The target is a bacterial TfoX N-terminal domain-containing protein.

Target sequence: MSASPEFVEYIKELFGSSLGALKGSKFFGGFAFKSGSKQFAMIMDNTLYFCVNDKTRPKYEALGMESFSYATQKRRVNVKKYYSAPEDLFEDNEKLIAWAKEAIESAYTGVERVA

Starting nanobody, numbered sequentially along the chain: QVQLVESGGGLVQPGGSLRLSCAASGFSSSSSRSYGMGWFRQAPGQGLEAVAAISAFSLGKYYADSVKGRFTISRDNSKNTLYLQMNSLRAEDTAVYYCAAGRVRRIRSIGEYDYWGQGTLVTVSS

In silico complex, binder last:
């Protein structure tokens, strides 16, 4: 279960230069995308996840998107900071870029809860 | 280098079904899965229009409004083959159907597709 090089390159191509300078790196089990110092997206098991905050999470949930989760020996852990990107975003790159820009904003505000 | 070969066209009565296939070959590294692929059609005297498309890695799909609920796009990456299942066919579906592939950002955008098949004729007529 990993982020294949082909899939990572595809996502990089879709992001292009529209999000400014991005950095990417492998981390345990996946690939992370950073804008400045903040990770805003990741690929786990060839699925793209975007960072959310309390303001943006409801729209992902309303579309039936699920948070990233993994199993431990005792239970399944849900990572509510990351939700899978809706399939509709892959029809039209302008939509994908808009959601990615929002994810960048969420990464920079995600330490503080939106009141 | 990349070659796309359509098959499955023919004559069918209104209300009938056909399944189009597009065999892809010649991809430089591995398989067609890293390409967007789609079906485009041209009726007599008409321009080319997008019918259905599927993104790289099958993450997103597009259907023209006129075919939603009747047509289903799919692909089998192990066979490098794209399919279009066409049900409840109508006379207005009569066209030459083309398979296309490319590195696309908008999967319905005809201009982003680099590789094209020669087309297969579908005729819906009583």

Every structure and binding outcome here comes from computation, not measurement.

The first design makes two CDR2 edits, S55→N and G60→P. Relative to the starting nanobody, our initial template, they give a far poorer predicted binder. S55 only grazes target Y10 and F90, as G60 does E87 and F90, yet the variant cannot be placed reliably on the target. Crowding or a proline-distorted loop could be responsible, but the two edits cannot be separated.

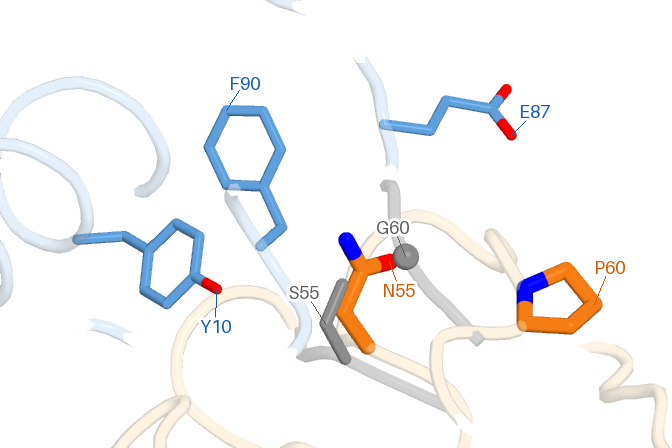
S55→N and G60→P overlaid on the template's pose near Y10, E87 and F90, with old side chains gray, new ones orange and target residues blue. Here and below, any dashes link polar atoms that lie close in one sampled model; some don't hold up in repeat predictions, and the text doesn't count them.

The predicted outcome for F57→L, also in CDR2, is a large loss. F57 lies against target E6, F7 and Y10, whereas the leucine variant finds no dependable binding mode. Leucine is still hydrophobic, so this aromatic stretch of helix may need the broad, flat ring.

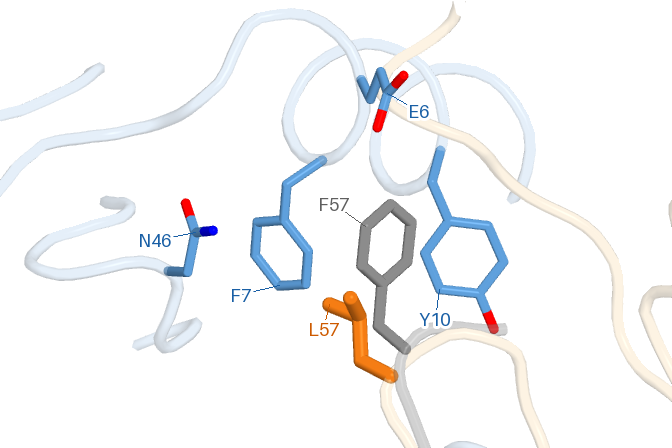
F57→L overlaid on the template's pose, with target E6, F7, Y10 and N46.

Introduced into CDR3, V104→P is about neutral for predicted binding. Valine merely brushes target L14, and proline makes no lasting contact, so there seems little to lose. The template keeps V104.

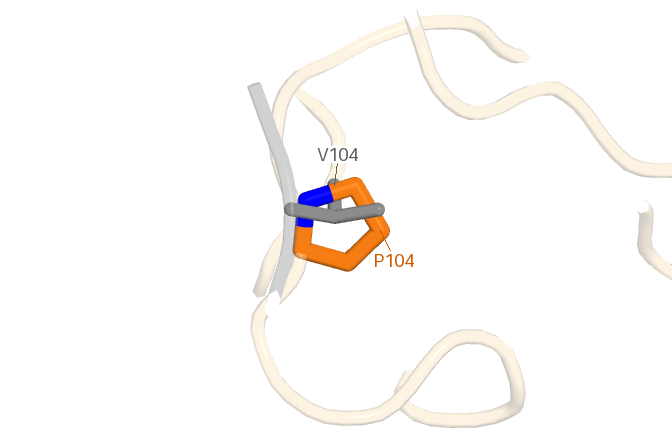
V104→P, with no target residue close enough to draw.

It seems that G60→A, in CDR2, is favorable to modelled binding. Where glycine hardly reaches target E87 and F90, alanine rests against F90 and E91, and binder Y62 gains a contact with E91. The methyl group probably fills a small gap and may steady the loop. A60 joins the template.

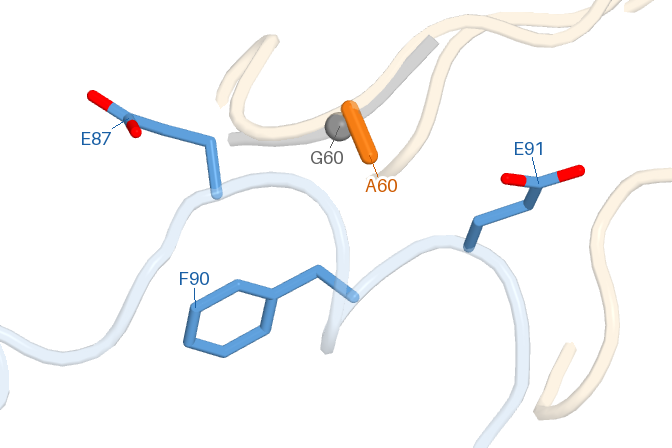
G60→A beside target E87, F90 and E91.

Pairing A60→S in CDR2 with R105→Y in CDR3 seems to hurt predicted binding badly. In the template, A60 meets target F90 and E91, while R105 hydrogen-bonds to the backbone of target E13 and lies against N93, bonding to it backbone to backbone. The variant has no trustworthy pose. Either a polar group beside F90 or the loss of a positive charge near an acidic surface could be costly.

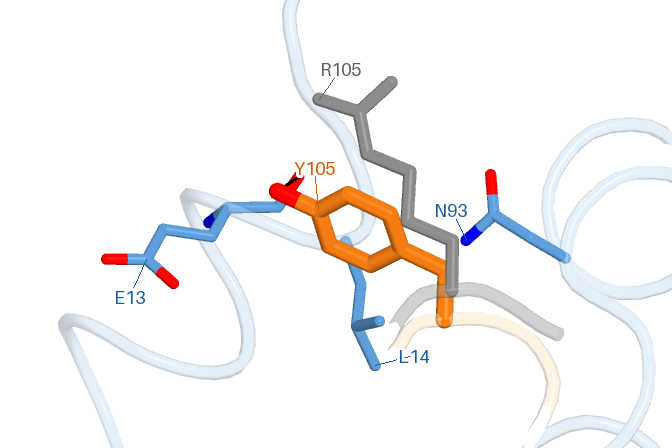
R105→Y with target E13, L14 and N93.

Swapped into the template's CDR2, A56→Y severely impairs computed binding. Alanine sits directly against target Y10, and with tyrosine the complex is no longer modelled with confidence. A space that suits a methyl group probably cannot hold a ring.

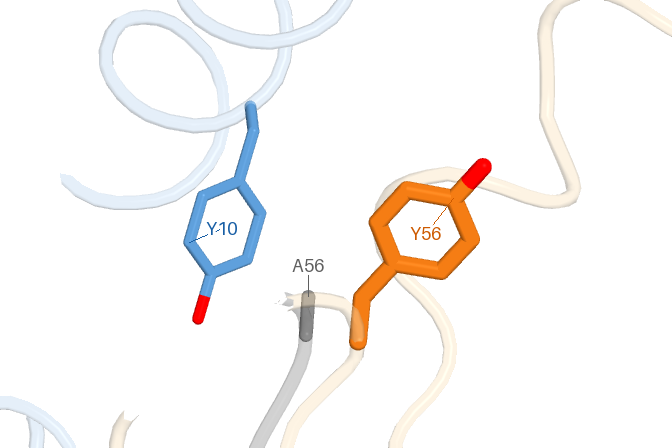
A56→Y beside target Y10.

Relative to the template, F57→K makes the nanobody a much poorer predicted binder. The ring that covers target E6, F7 and Y10 is gone, and no reliable pose remains. Lysine could in principle pair with E6, but charge appears to be no substitute for aromatic packing.

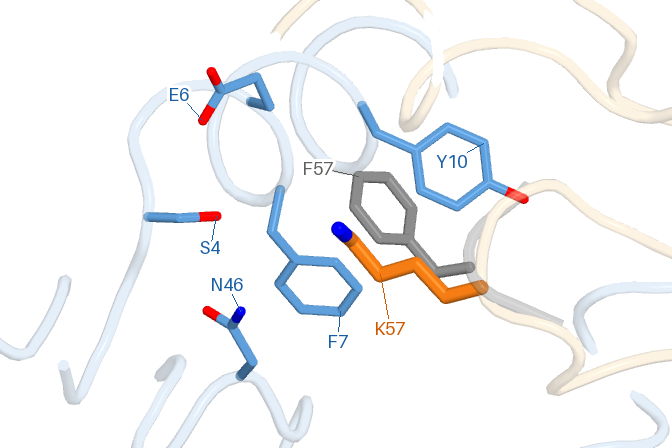
F57→K overlaid on the template's pose, with target S4, E6, F7, Y10 and N46.

For S55→M with L59→Y, both in CDR2, the computed outcome is a heavy loss. L59 nestles against target F7 and F90, and S55 skims Y10 and F90, but the variant has no convincing placement. Both edits add bulk, so overcrowding is plausible, though neither can be blamed alone.

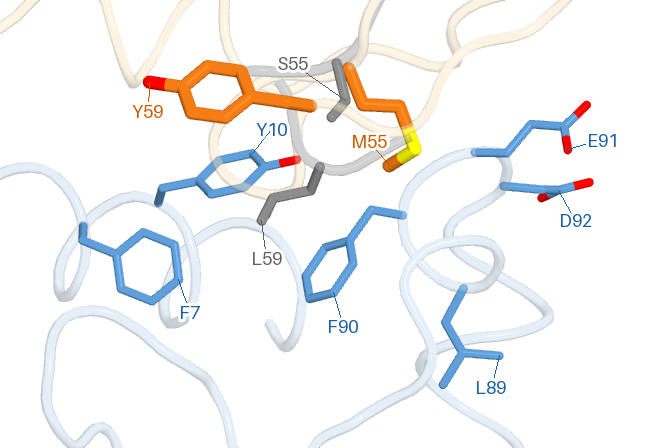
S55→M and L59→Y overlaid on the template's pose, with target F7, Y10, L89, F90, E91 and D92.

In CDR3, I107→K is a major setback for predicted binding. I107 leans on target E91 and shares a backbone-to-backbone hydrogen bond with it, while the lysine variant cannot be positioned confidently. Branched isoleucine may hold the backbone in shape for that bond, so a nearby acid does not automatically call for a base.

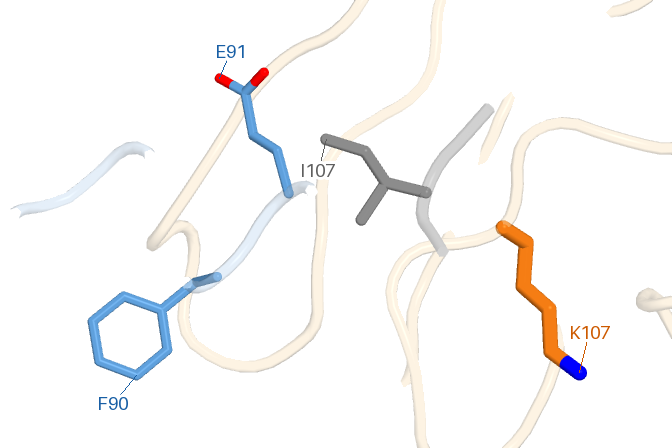
I107→K with target F90 and E91.

Placed together in the template, A60→Y in CDR2 and R103→Y in CDR3 appear strongly unfavorable to modelled binding. Y60 reaches target E87 and D88 as well as F90 and E91, but binder Y62 loses its contact with E91. Y103 touches target E13 without arginine's salt bridge. Either edit may do the damage, and the wider footprint at position 60 does not rescue the pair.

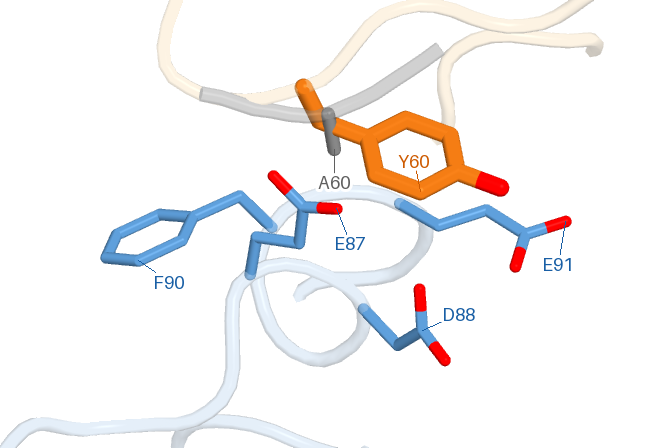
A60→Y with target E87, D88, F90 and E91.

The CDR1 edit S34→R seems to help predicted binding. Serine has no stable contact, whereas arginine extends along target E6 and Y10 and forms a salt bridge with E13. Its length and charge appear well matched to this acidic helix, and R34 is carried forward.

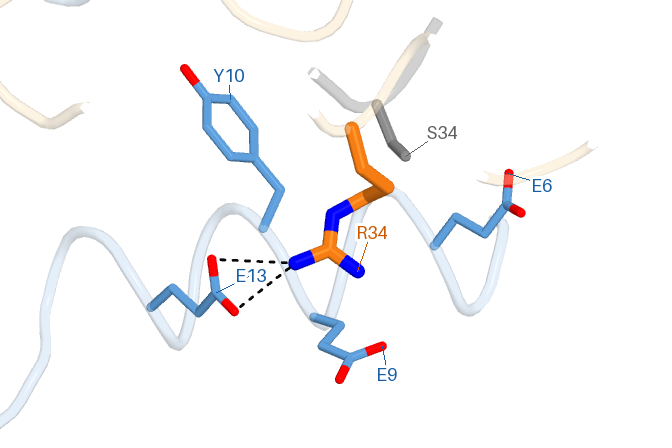
S34→R with target E6, E9, Y10 and E13.

Swapped into the updated template, F57→I sharply impairs computed binding. Phenylalanine's packing against target E6, F7 and Y10 gives way to an uncertain pose. With leucine and lysine faring similarly, the ring's size and shape are the likely requirement.

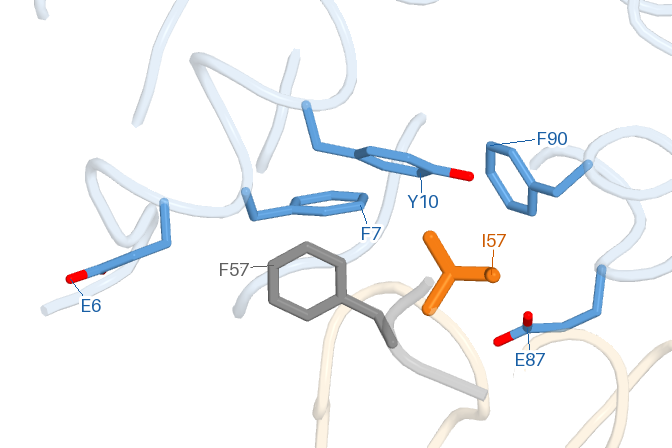
F57→I with target E6, F7, Y10, E87 and F90.

Combining R33→T in CDR1 with L59→I in CDR2 gives a better predicted binder than the template. T33 gives up arginine's salt bridge to target E6 and makes no lasting contact, while I59 keeps target F7 and F90 and adds E87. Isoleucine's branching may fit this patch better, but neither edit is tested alone. Both enter the template.

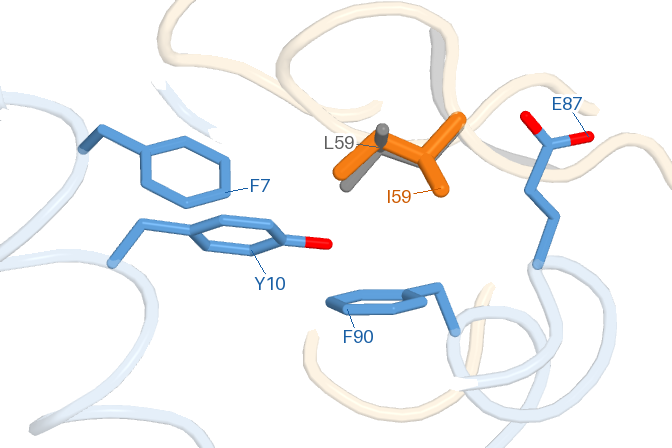
L59→I with target F7, Y10, E87 and F90.

Against that template, the predicted outcome for T33→S with R34→S in CDR1 is a loss. Position 33 has no steady partner either way, while S34 gives up arginine's packing against target Y10 and its salt bridge with E13. The contacts point to position 34, although this pair cannot prove it.

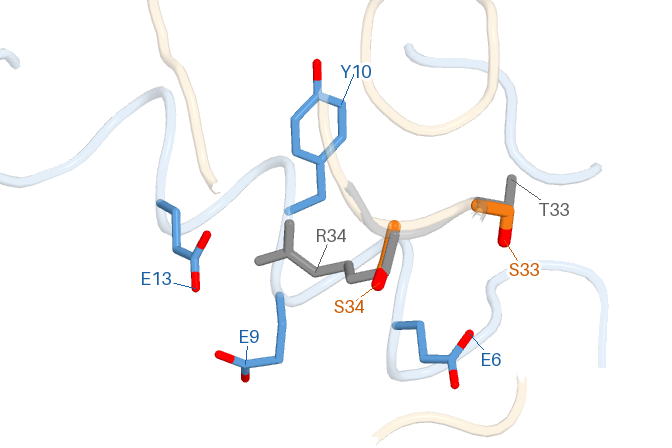
T33→S and R34→S with target E6, E9, Y10 and E13.

Introduced into CDR3, R103→T is a setback for modelled binding. In this template R103 only grazes target E13. Threonine has no steady contact, and binder R105 also loses its packing against target L14. R103 may therefore contribute through its charge or by supporting the loop.

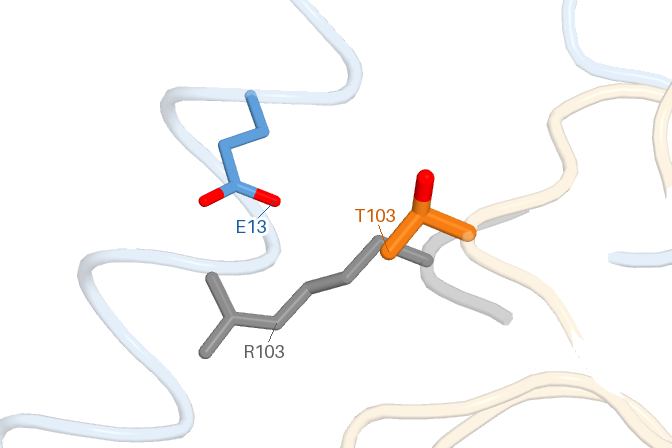
R103→T near target E13.

It seems that I59→N, in CDR2, is highly unfavorable to predicted binding. Isoleucine contacts target F7, E87 and F90, but asparagine retains only F90. The two are similar in size, which suggests that a polar amide is poorly suited to lying between two phenylalanines.

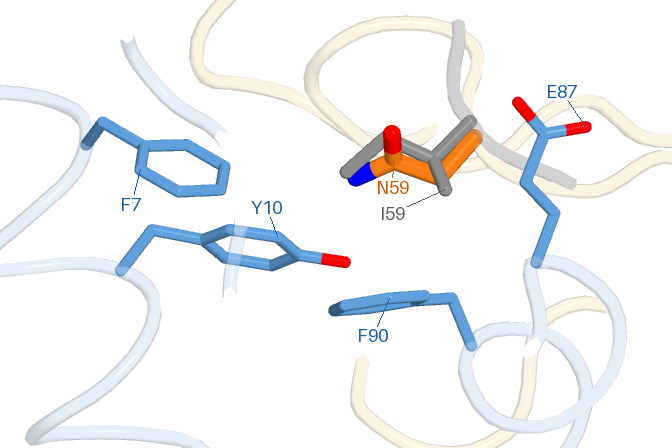
I59→N with target F7, Y10, E87 and F90.

On its own, R34→S in CDR1 seems to hurt computed binding. The packing against target Y10 and the salt bridge to E13 disappear, leaving a faint touch on E6. Binder R108 gains a salt bridge with target E91, but that does not make up the difference. This isolates the value of R34.

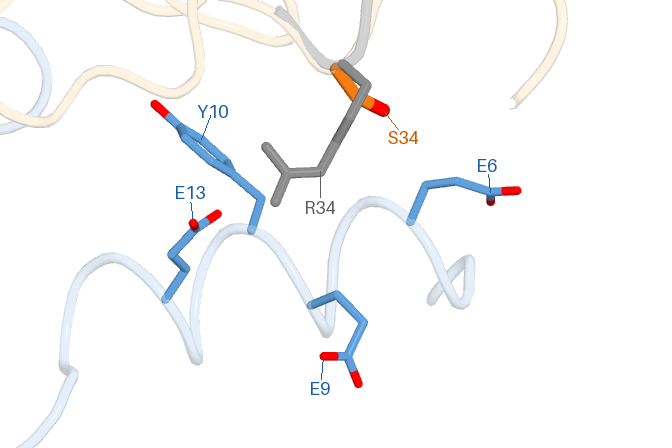
R34→S with target E6, E9, Y10 and E13.

The best design overall carries R33→T, S34→R, L59→I and G60→A. It is predicted to bind far better than the starting nanobody, with a confidently modelled interface.

Final sequence: QVQLVESGGGLVQPGGSLRLSCAASGFSSSSSTRYGMGWFRQAPGQGLEAVAAISAFSIAKYYADSVKGRFTISRDNSKNTLYLQMNSLRAEDTAVYYCAAGRVRRIRSIGEYDYWGQGTLVTVSS

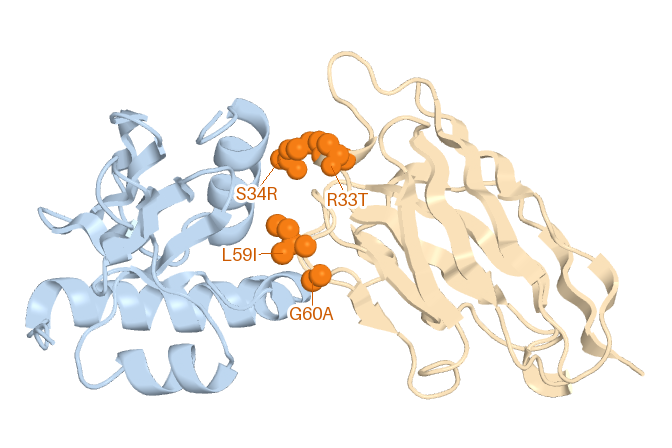
The final complex, with the target pale blue, the binder pale orange and the side chains that differ from the start as orange spheres.

The predictions favor a binder that covers the target's aromatic patch of F7, Y10 and F90 with closely fitted nonpolar side chains from CDR2. That means phenylalanine at 57, a branched hydrophobic residue such as isoleucine at 59, and small alanines at 56 and 60. Around the patch the target is acidic, and the models favor arginine at binder position 34 to reach target E13, along with arginine at 103. CDR3 holds the neighboring surface: binder R105 and I107 make backbone hydrogen bonds with target N93 and E91 respectively, while binder R106 rests on target D92.

The predictions argue against replacing the binder's F57 ring with an aliphatic or charged chain, putting a bulky ring at 56, making 59 polar, placing lysine at 107, or trading R34 or R103 for short polar residues. Larger residues at 55, tyrosine at 59 or 105, and proline, serine or tyrosine at 60 also warrant caution, although they lose only as parts of paired edits.